The surface this binder covers on RpfG, a cyclic di-GMP phosphodiesterase response regulator from Bacillota, is mostly helical. Aromatic and aliphatic side chains form a broad patch, bordered by polar residues and by two loops that carry aspartates.

Target sequence: MGHSTDINENEHLQYIFNDYKSGIEHGILVANLTYELAKRLKLDERECYELKIAGMMHDIGKLKLSEYLYGRNSGELSVEEMKYMRMHSKISFDVLKNYDYSDNIMKVVLYHHECFDGSGYPDNLKGTDIPLGARILKVTDEFAALISDRPYRKAFDIDTAVNILIEEIKNLDMRVFIEFQRMIHEEETFEIIRNSKIDLDSLSLEDILSFAD

The starting design is a 94-residue minibinder with three helices at the interface: MTKKEAIKKLQKIYKESDEESSFAILMIGFSIVFVSVAKNVFLSILKAYVIRNLKKALKGLKFTEEQEEVIKEAIRLIAEGFDELEKKEEEEKK

This is the structural model for those sequences.
């Protein structure tokens, strides 16, 4: 009996393929916002380029975690599963080190969930001990996630997303966040967001089944 | 060409690309690395989806002959990567 819950099996298929689509869409948006914020913070062109790459690649380890989670219980996450979710930056680091990305890119990917007040992960770095690129990426990554549709939540508008970031301001580098606030309300940035929306094929159940024989 | 070499060459092409082309190049680089972490029972369908979207992103873009060869080889590495993963998955079931 391999056919007992076709609805749940089809839903699982949808989640697997959405991971690639969302990885590309989120990565491009984060890459472009991170590059622009780095420029405004006066980082040199080499570092701005490196941060754009870090933005594109930072979540690759989440794709590995997504496979792990969908291959287990459909209900509550275990303590071990929650620990894996918090390790996605380390998993991204481990994947990327096989490809000779620069030390700066690697550090930024590893530390982009460190919080300015020292409450982040994986190493609880605090303040300026956190690489500047990681402090930049944290702001742009969190903002990009808030203005993007998620499986269980619609995108917030820009003003709402900014207010949510303000509620957690102790986690952010204030200098970086102030420049981000200036940046995000400019017309050029609205163009960046608009142009970062890549038109990938949707992953509806019908589309997934049309690839099967 | 190895996946490491492809990533380096794609980064060079990215620096030489306009905005629309740079999106396609970033997608190709992401997909090379994505194959290394992909693991599910629908690898052949996932392969088709990935390749189709990369070709869609490349449609209408202009590259030099040298750049086109790198892109062609990068897409080949992605397709072969999925084939290798599918072979491993079948062996693990045995």
């Amino acid at each position: 009996m391999g056919h007992s819950t076709d609805i749940n099996e089809n839903e699982h298929l949808q989640y697997i393929f959405n991971d690639y689509k969302s990885g590309i869409e989120h990565g491009i948006l984060v890459a472009n916002l991170t590059y622009e914020l780095a420029k405004r913070l006066k980082l040199d062109e080499r570092e701005c380029y490196e941060l754009k790459i870090a933005g594109m690649m930072h979540d690759i380890g989440k794709l590995k975690l997504s496979e792990y989670l969908y291959g287990r219980n459909s209900g509550e996450l275990s303590v071990e599963e929650m620990k894996y979710m918090r390790m996605h930056s380390k998993i991204s680091f481990d994947v990327l080190k096989n490809y000779d990305y620069s030390d700066n890119i690697m550090k930024v990917v590893l530390y982009h969930h460190e919080c300015f007040d020292g409450s982040g992960y994986p190493d609880n770095l605090k303040g300026t001990d956190i690489p500047l690129g990681a402090r930049i990426l944290k702001v742009t990554d969190e903002f990009a996630a808030l203005i993007s549709d998620r499986p269980y939540r619609k995108a917030f508008d820009i003003d709402t997303a900014v207010n949510i970031l303000i509620e957690e301001i102790k986690n952010l580098d204030m200098r970086v966040f102030i420049e981000f606030q200036r940046m995000i309300h400019e017309e050029e940035t609205f163009e960046i967001i608009r142009n970062s929306k890549i038109d990938l094929d949707s992953l509806s159940l019908e589309d997934i089944l049309s690839f099967a024989d | 060409m190895t996946k490491k070499e492809a990533i380096k060459k794609l980064q060079k092409i990215y620096k030489e690309s306009d905005e629309e082309s740079s999106f396609a190049i970033l997608m190709i680089g992401f997909s090379i690395v994505f194959v290394s972490v992909a693991k599910n029972v629908f690898l052949s369908i996932l392969k088709a989806y990935v390749i189709r979207n990369l070709k869609k992103a490349l449609k209408g873009l202009k590259f030099t002959e040298e750049q086109e060869e790198v892109i062609k080889e990068a897409i080949r590495l992605i397709a072969e990567g999925f084939d290798e993963l599918e072979k491993k998955e079948e062996e693990e079931k045995k």

All structures and effects on binding described here come from computation, not from experiment. Each candidate is made from the current lead, meaning the best design so far, and compared with it. Mutations always refer to the binder.

## Candidate 1: positions 37, 38 and 49

With V37->F + A38->Y + Y49->H, predicted affinity falls. Binder F37 adds target I60 to its contacts, and Y38 reaches target I16 and E67. Binder H49 keeps the hydrogen bond to the target's D201 backbone but loses target Y20 and F211. That lost aromatic packing may outweigh the gains, although the three effects cannot be separated.

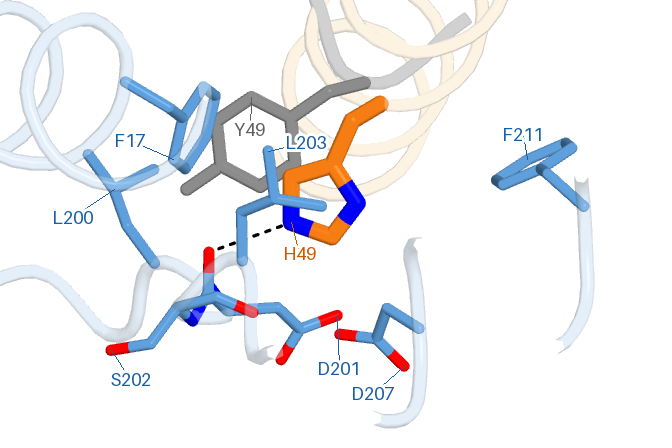
Y49->H near target F17, D201, L203 and F211, with the old side chain in gray, the new one in orange and target residues in blue. Only one of the repeated predictions is pictured each time, with dashes for its possible hydrogen bonds; the text follows the consensus of the predictions, so the two can differ.

## Candidate 2: position 30

F30->Y makes predicted affinity fall sharply. The phenylalanine on helix 2 sits among target Y20, G23, I24, M56, M57, I60 and L63, whereas the tyrosine variant cannot be placed reliably. Burying a hydroxyl in this greasy pocket may be costly in the present design, but there is no dependable structure to confirm it.

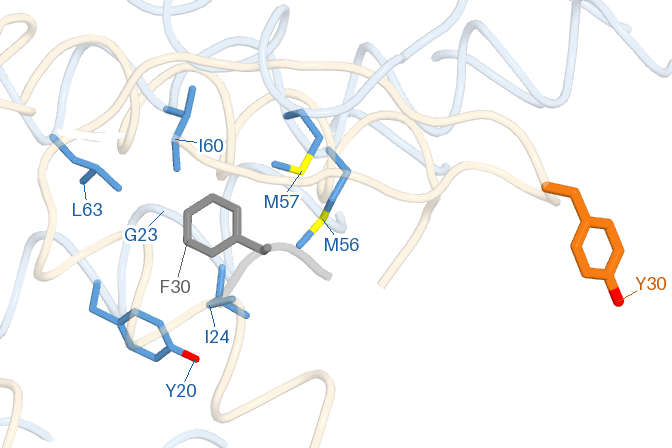
F30->Y, laid onto the earlier design's pose, among target Y20, I24, M56, M57 and I60.

## Candidate 3: position 23

Predicted affinity rises with F23->Q. On helix 2, the phenylalanine lies against target I28, N32, N195 and I198, a partly polar group. Glutamine keeps the I28 contact and hydrogen bonds to N32, while binder M27 picks up target I198. An amide probably suits this mixed surface better than a ring that offers only packing. This candidate becomes the current lead.

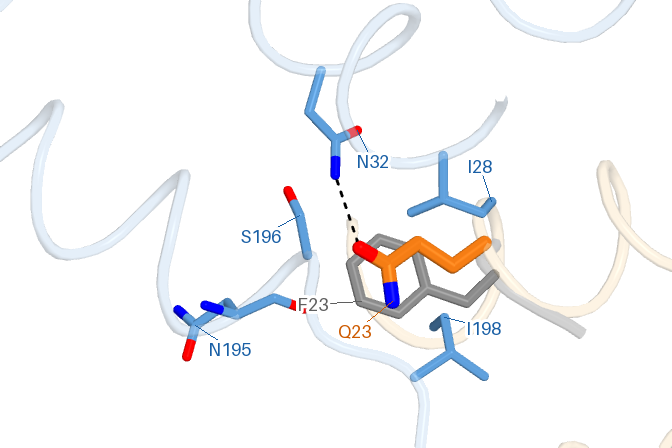
F23->Q beside target I28, N32, N195 and I198.

## Candidate 4: positions 32, 40 and 52

I32->Y + N40->M + R52->T brings a large decrease in predicted affinity. In the current lead, I32 grazes target Y99, loop residue N40 rests on target I16, and R52 forms a salt bridge with target D201 while touching F211. Threonine cannot supply that charge, which may contribute, but the variant has no trustworthy pose and no single mutation can be blamed.

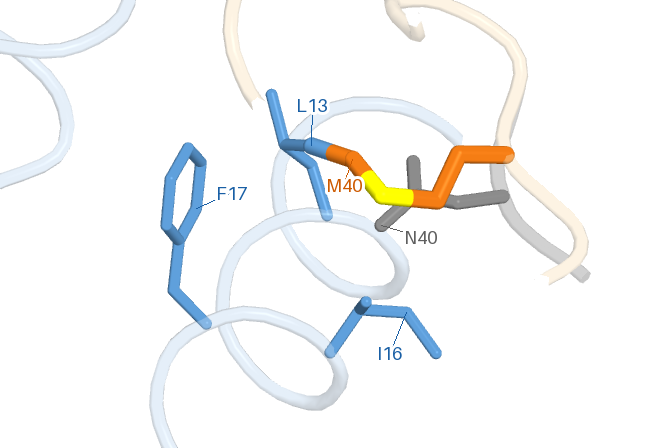
N40->M near target L13, I16 and F17.

## Candidate 5: position 45

I45->L leaves predicted affinity about the same. This helix 3 residue keeps target F17 and A212 and trades F211 for L13. One hydrophobic contact seems to stand in for another, and the mutation is not kept.

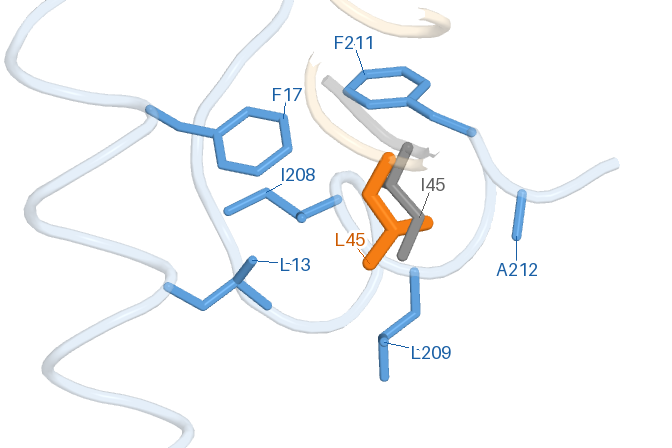
I45->L among target L13, F17, F211 and A212.

## Candidate 6: position 42

With F42->K, predicted affinity increases. Both side chains reach from a binder loop to target L13, so the contacts do not explain the gain. Possibly lysine's aliphatic stem provides enough packing while its charged tip is more comfortable in water. K42 joins Q23 in the current lead.

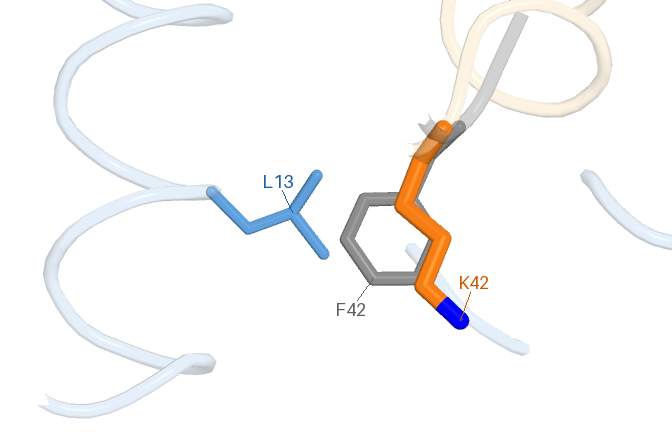
F42->K next to target L13.

## Candidate 7: position 26

Predicted affinity holds roughly steady after L26->Q. The leucine on helix 2 touches target K52 and M56. Glutamine stays against M56 and hydrogen bonds to the K52 backbone, apparently an even exchange for the lost packing. The current lead is unchanged.

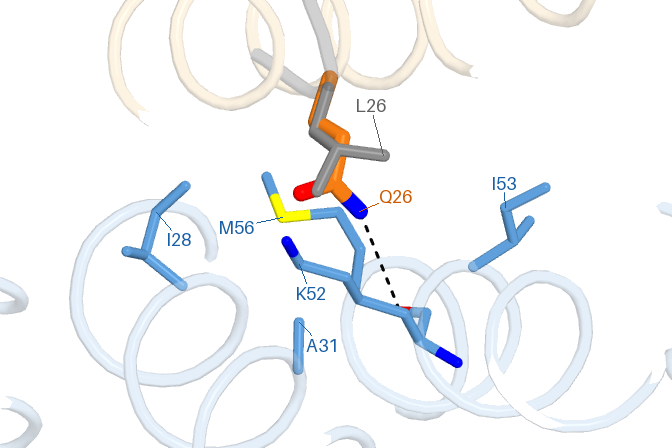
L26->Q near target K52, I53 and M56.

## Candidate 8: position 49

Y49->F has little effect on predicted affinity. Removing the hydroxyl from this helix 3 residue removes its hydrogen bond to the target's D201 backbone, and contact with target F211 goes too. The ring still meets target F17, Y20, D201 and L203, suggesting that it matters more than the hydroxyl. Tyrosine stays.

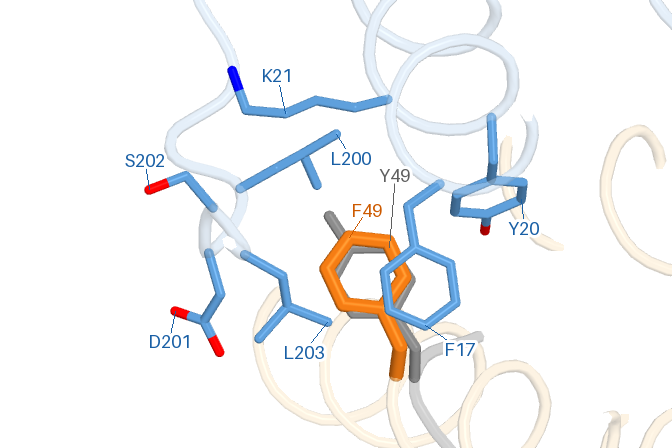
Y49->F among target F17, Y20, D201 and L203.

## Candidate 9: position 37

After V37->W, predicted affinity falls steeply. Valine, at the end of helix 2, fits against target I60, L63, K64 and V95. Tryptophan keeps the last two and reaches I91, but loses I60 and L63. Helix 1 also loses contacts with target N98 and Y99. The indole is probably too bulky to sit where valine does.

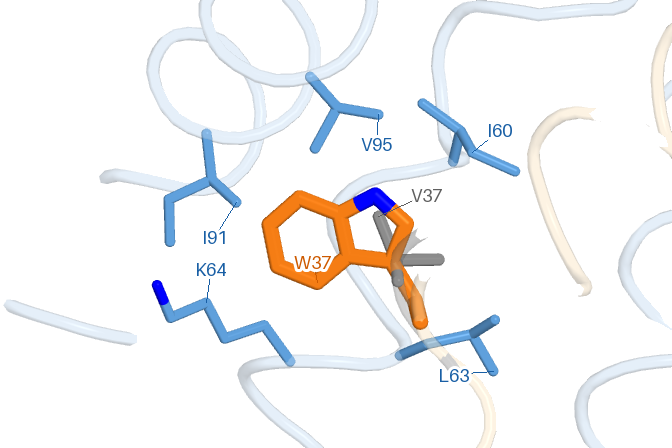
V37->W with target I60, L63, K64, I91 and V95.

## Candidate 10: positions 22, 30 and 52

S22->L + F30->M + R52->E decreases predicted affinity greatly. Binder L22 makes fuller contact with target K52, but M30 loses target Y20, and E52 gives up both the salt bridge to target D201 and the packing on F211. Removing the central ring and placing an acid near an aspartate are both plausible costs, though neither is tested alone.

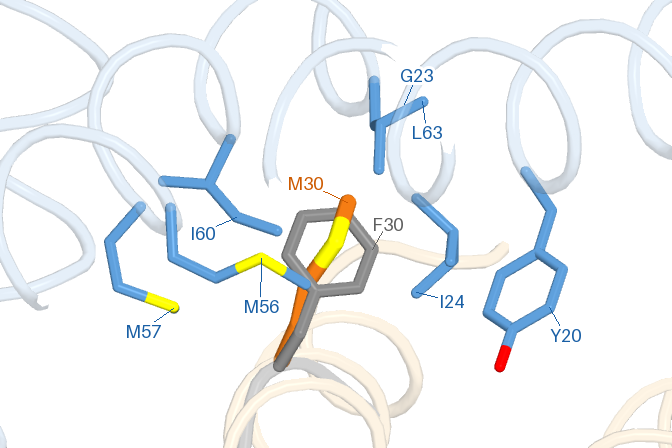
F30->M among target Y20, I24, M56, M57 and I60.

## Candidate 11: position 3

Predicted affinity decreases with K3->F. Near the start of helix 1, lysine lies against target Y99, while phenylalanine only brushes it. Binder K4 also loses target N98. The flexible lysine chain may follow the tyrosine's surface more easily than a rigid ring can.

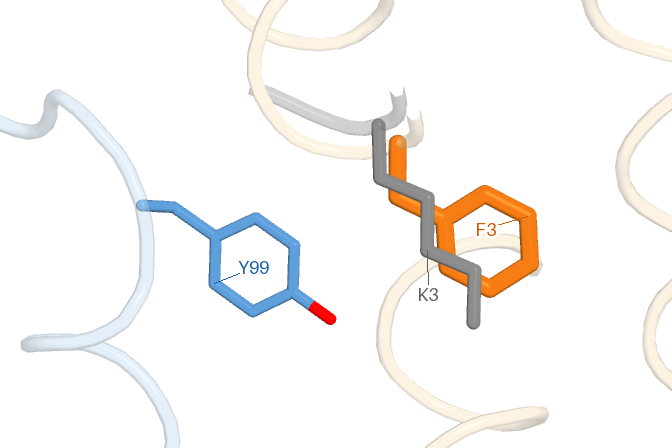
K3->F beside target Y99.

## Candidate 12: positions 31, 32 and 48

With S31->D + I32->T + A48->L, predicted affinity falls a long way. Beforehand, binder S31 hydrogen bonds to target Y20, I32 skims target Y99, and A48 touches target F211. The variant's placement is too uncertain to give contacts. A partly buried charge at 31 or crowding at 48 could be responsible, but both are guesses.

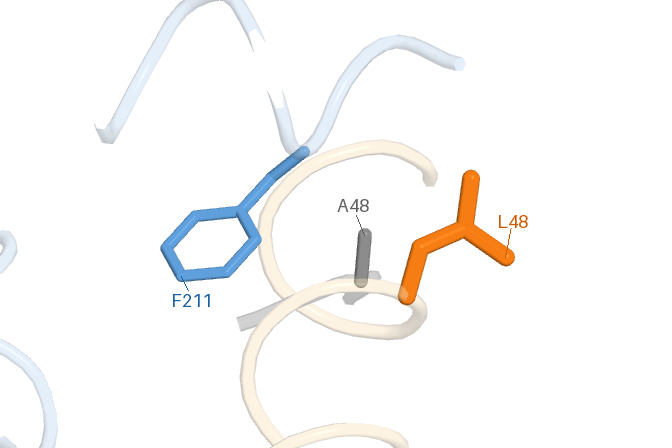
A48->L, laid onto the earlier design's pose, beside target F211.

## Candidate 13: positions 23, 33 and 34

Q23->K + V33->D + F34->Y leaves predicted affinity essentially level. Along helix 2, K23 exchanges the hydrogen bond to target N32 for bonds to the backbone of target N195 and K197. Binder D33 loses target M57 but hydrogen bonds to Y101, and binder Y34 keeps target Y20 and L63. The new bonds may offset the cost of an acid among hydrophobic neighbours. None of the three is carried forward.

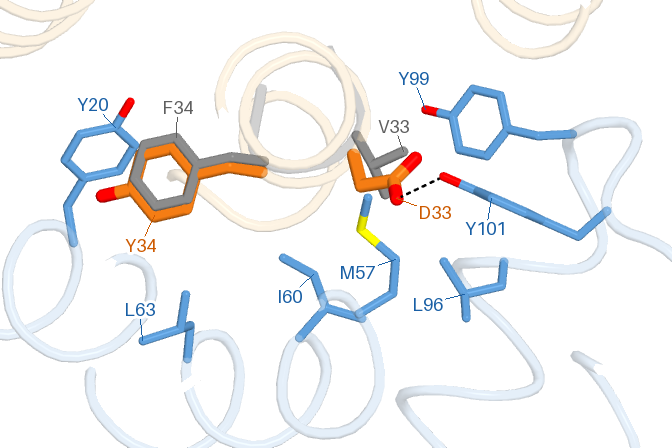
V33->D + F34->Y near target Y20, I60, L63, Y99 and Y101.

## Candidate 14: position 46

Predicted affinity hardly moves with L46->W. Like leucine, tryptophan reaches from helix 3 to target I16 and F17, and it adds Y20. Meanwhile binder F30 loses target G23. There appears to be room for a larger residue but no net benefit, so leucine remains.

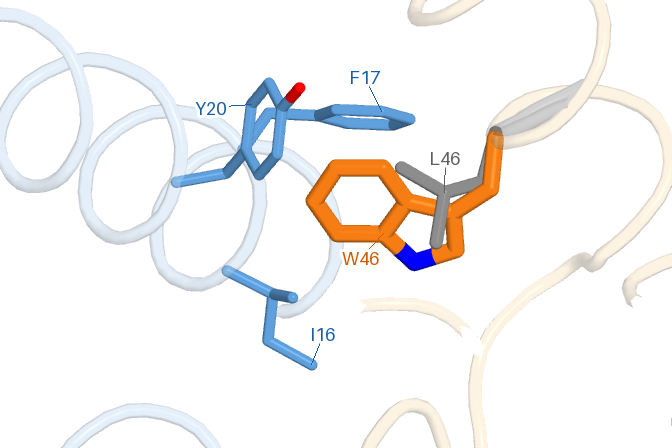
L46->W against target I16, F17 and Y20.

## Candidate 15: position 36

S36->E makes predicted affinity fall. The serine on helix 2 only lightly touches target V95 and Y99. Glutamate hydrogen bonds to Y99, while binder K4 loses target N98. Perhaps one hydrogen bond does not repay the cost of stripping water from a carboxylate here.

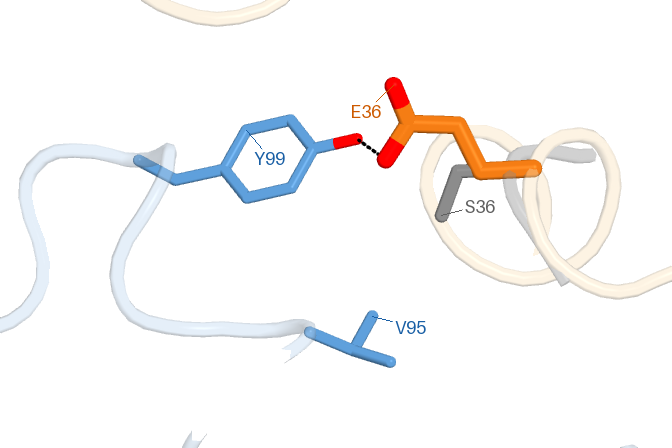
S36->E near target V95 and Y99.

## Candidate 16: positions 14, 26 and 45

With Y14->L + L26->Q + I45->L, predicted affinity rises. On helix 1, L14 keeps target Y49 and I53 but loses K52 and a backbone hydrogen bond. Binder Q26 retains only target M56, and L45 keeps target F17 and A212 while losing I208 and F211. Elsewhere, binder Q23 gains target I198.

These mostly reduced contacts do not explain the improvement. L26->Q and I45->L are each neutral in earlier leads, but Y14->L is never tried alone, so the gain could come from it or from the combination. All three enter the current lead.

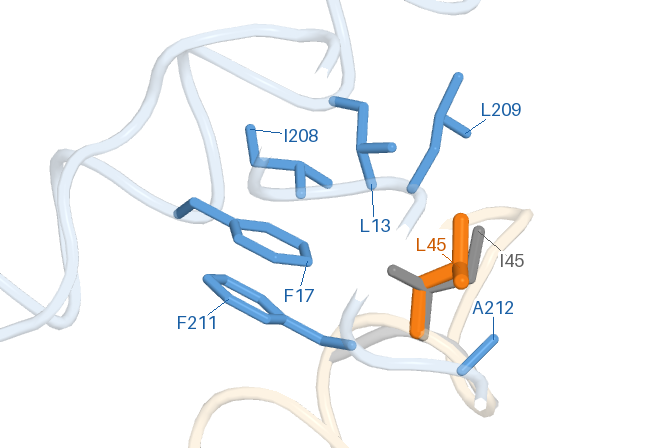
I45->L with target F17, I208, F211 and A212.

## Candidate 17: position 4

K4->M produces no clear change in predicted affinity. Either side chain lies against target Y99 and D100, and in the variant binder K8 forms a salt bridge with D100. A long, flexible chain may be enough at this spot on helix 1. The current lead keeps its lysine.

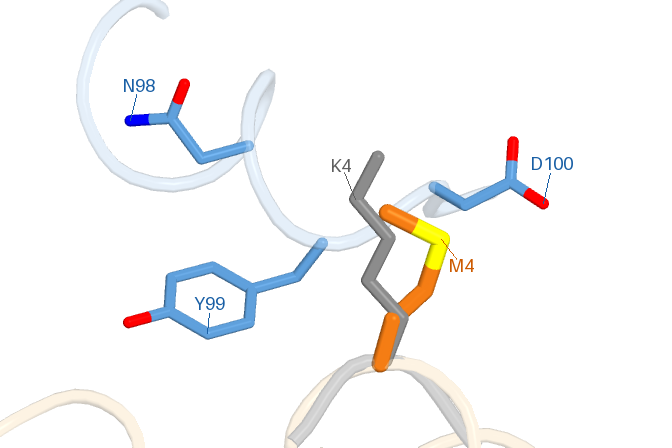
K4->M beside target N98, Y99 and D100.

## Candidate 18: positions 30, 45 and 49

After F30->Y + L45->K + Y49->F, predicted affinity stays about where it is. Binder Y30 keeps the phenylalanine's pocket contacts. Binder K45 leaves target F17 and A212, hydrogen bonds to the backbone of L209 and F211, and forms a salt bridge with D213. Binder F49 loses target D201 but keeps its other packing.

The F30->Y that is so damaging in candidate 2 is tolerated here, so the pocket can evidently hold tyrosine in some contexts. The accompanying mutations or those adopted since may compensate. The current lead stands.

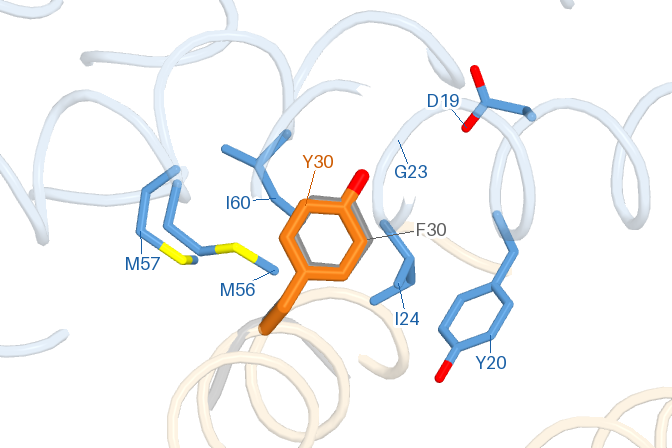
F30->Y among target Y20, G23, I24, M56, M57 and I60.

## The resulting design

Candidate 16 is the best overall. It carries Y14->L + F23->Q + L26->Q + F42->K + I45->L, and its predicted affinity is far above that of the start, with a confidently modelled interface.

Final sequence: MTKKEAIKKLQKILKESDEESSQAIQMIGFSIVFVSVAKNVKLSLLKAYVIRNLKKALKGLKFTEEQEEVIKEAIRLIAEGFDELEKKEEEEKK

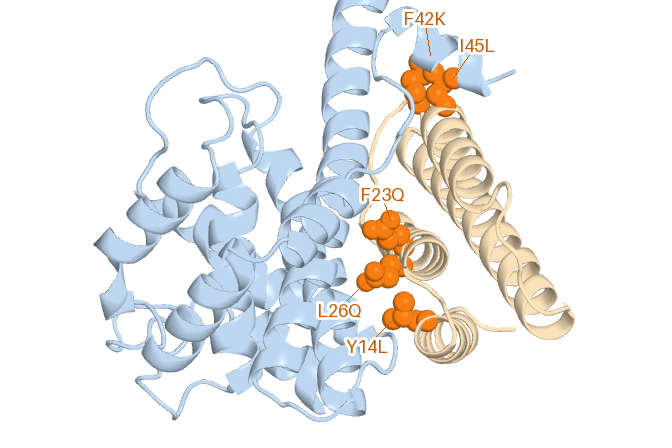
The whole final complex, with the target in pale blue, the binder in pale orange and side chains that differ from the start as orange spheres.

## What this target wants

The predictions favor a hydrophobic core along binder helix 2. Phenylalanine at 30 fills the pocket around target Y20, I24, M56, M57 and I60, supported by binder M27, V33 and F34. Position 37 does best with compact valine, and the small S31 supplies a hydrogen bond to target Y20.

On helix 3, they favor tyrosine or phenylalanine at 49 and a hydrophobic residue at 46, both against target F17. Binder R52 and K56 complement the acidic loop holding target D199 and D201. Position 45 is more permissive, accepting isoleucine, leucine and, in one combination, lysine.

Around that core, the two gains in predicted affinity traceable to single mutations both replace phenylalanine with a polar residue. Glutamine at 23 bonds to target N32, and lysine at 42 rests on target L13 and, in the final model, also pairs with E9. On helix 1, the best design has lysine at 3 against target Y99 and leucine at 14 against target Y49 and I53.

The predictions argue against tryptophan at 37, phenylalanine at 3 and glutamate at 36, and they make replacing F30 a risk that depends on context. Removing the positive charge at 52 and putting an acid at 31 also deserve caution, though these appear only alongside other mutations.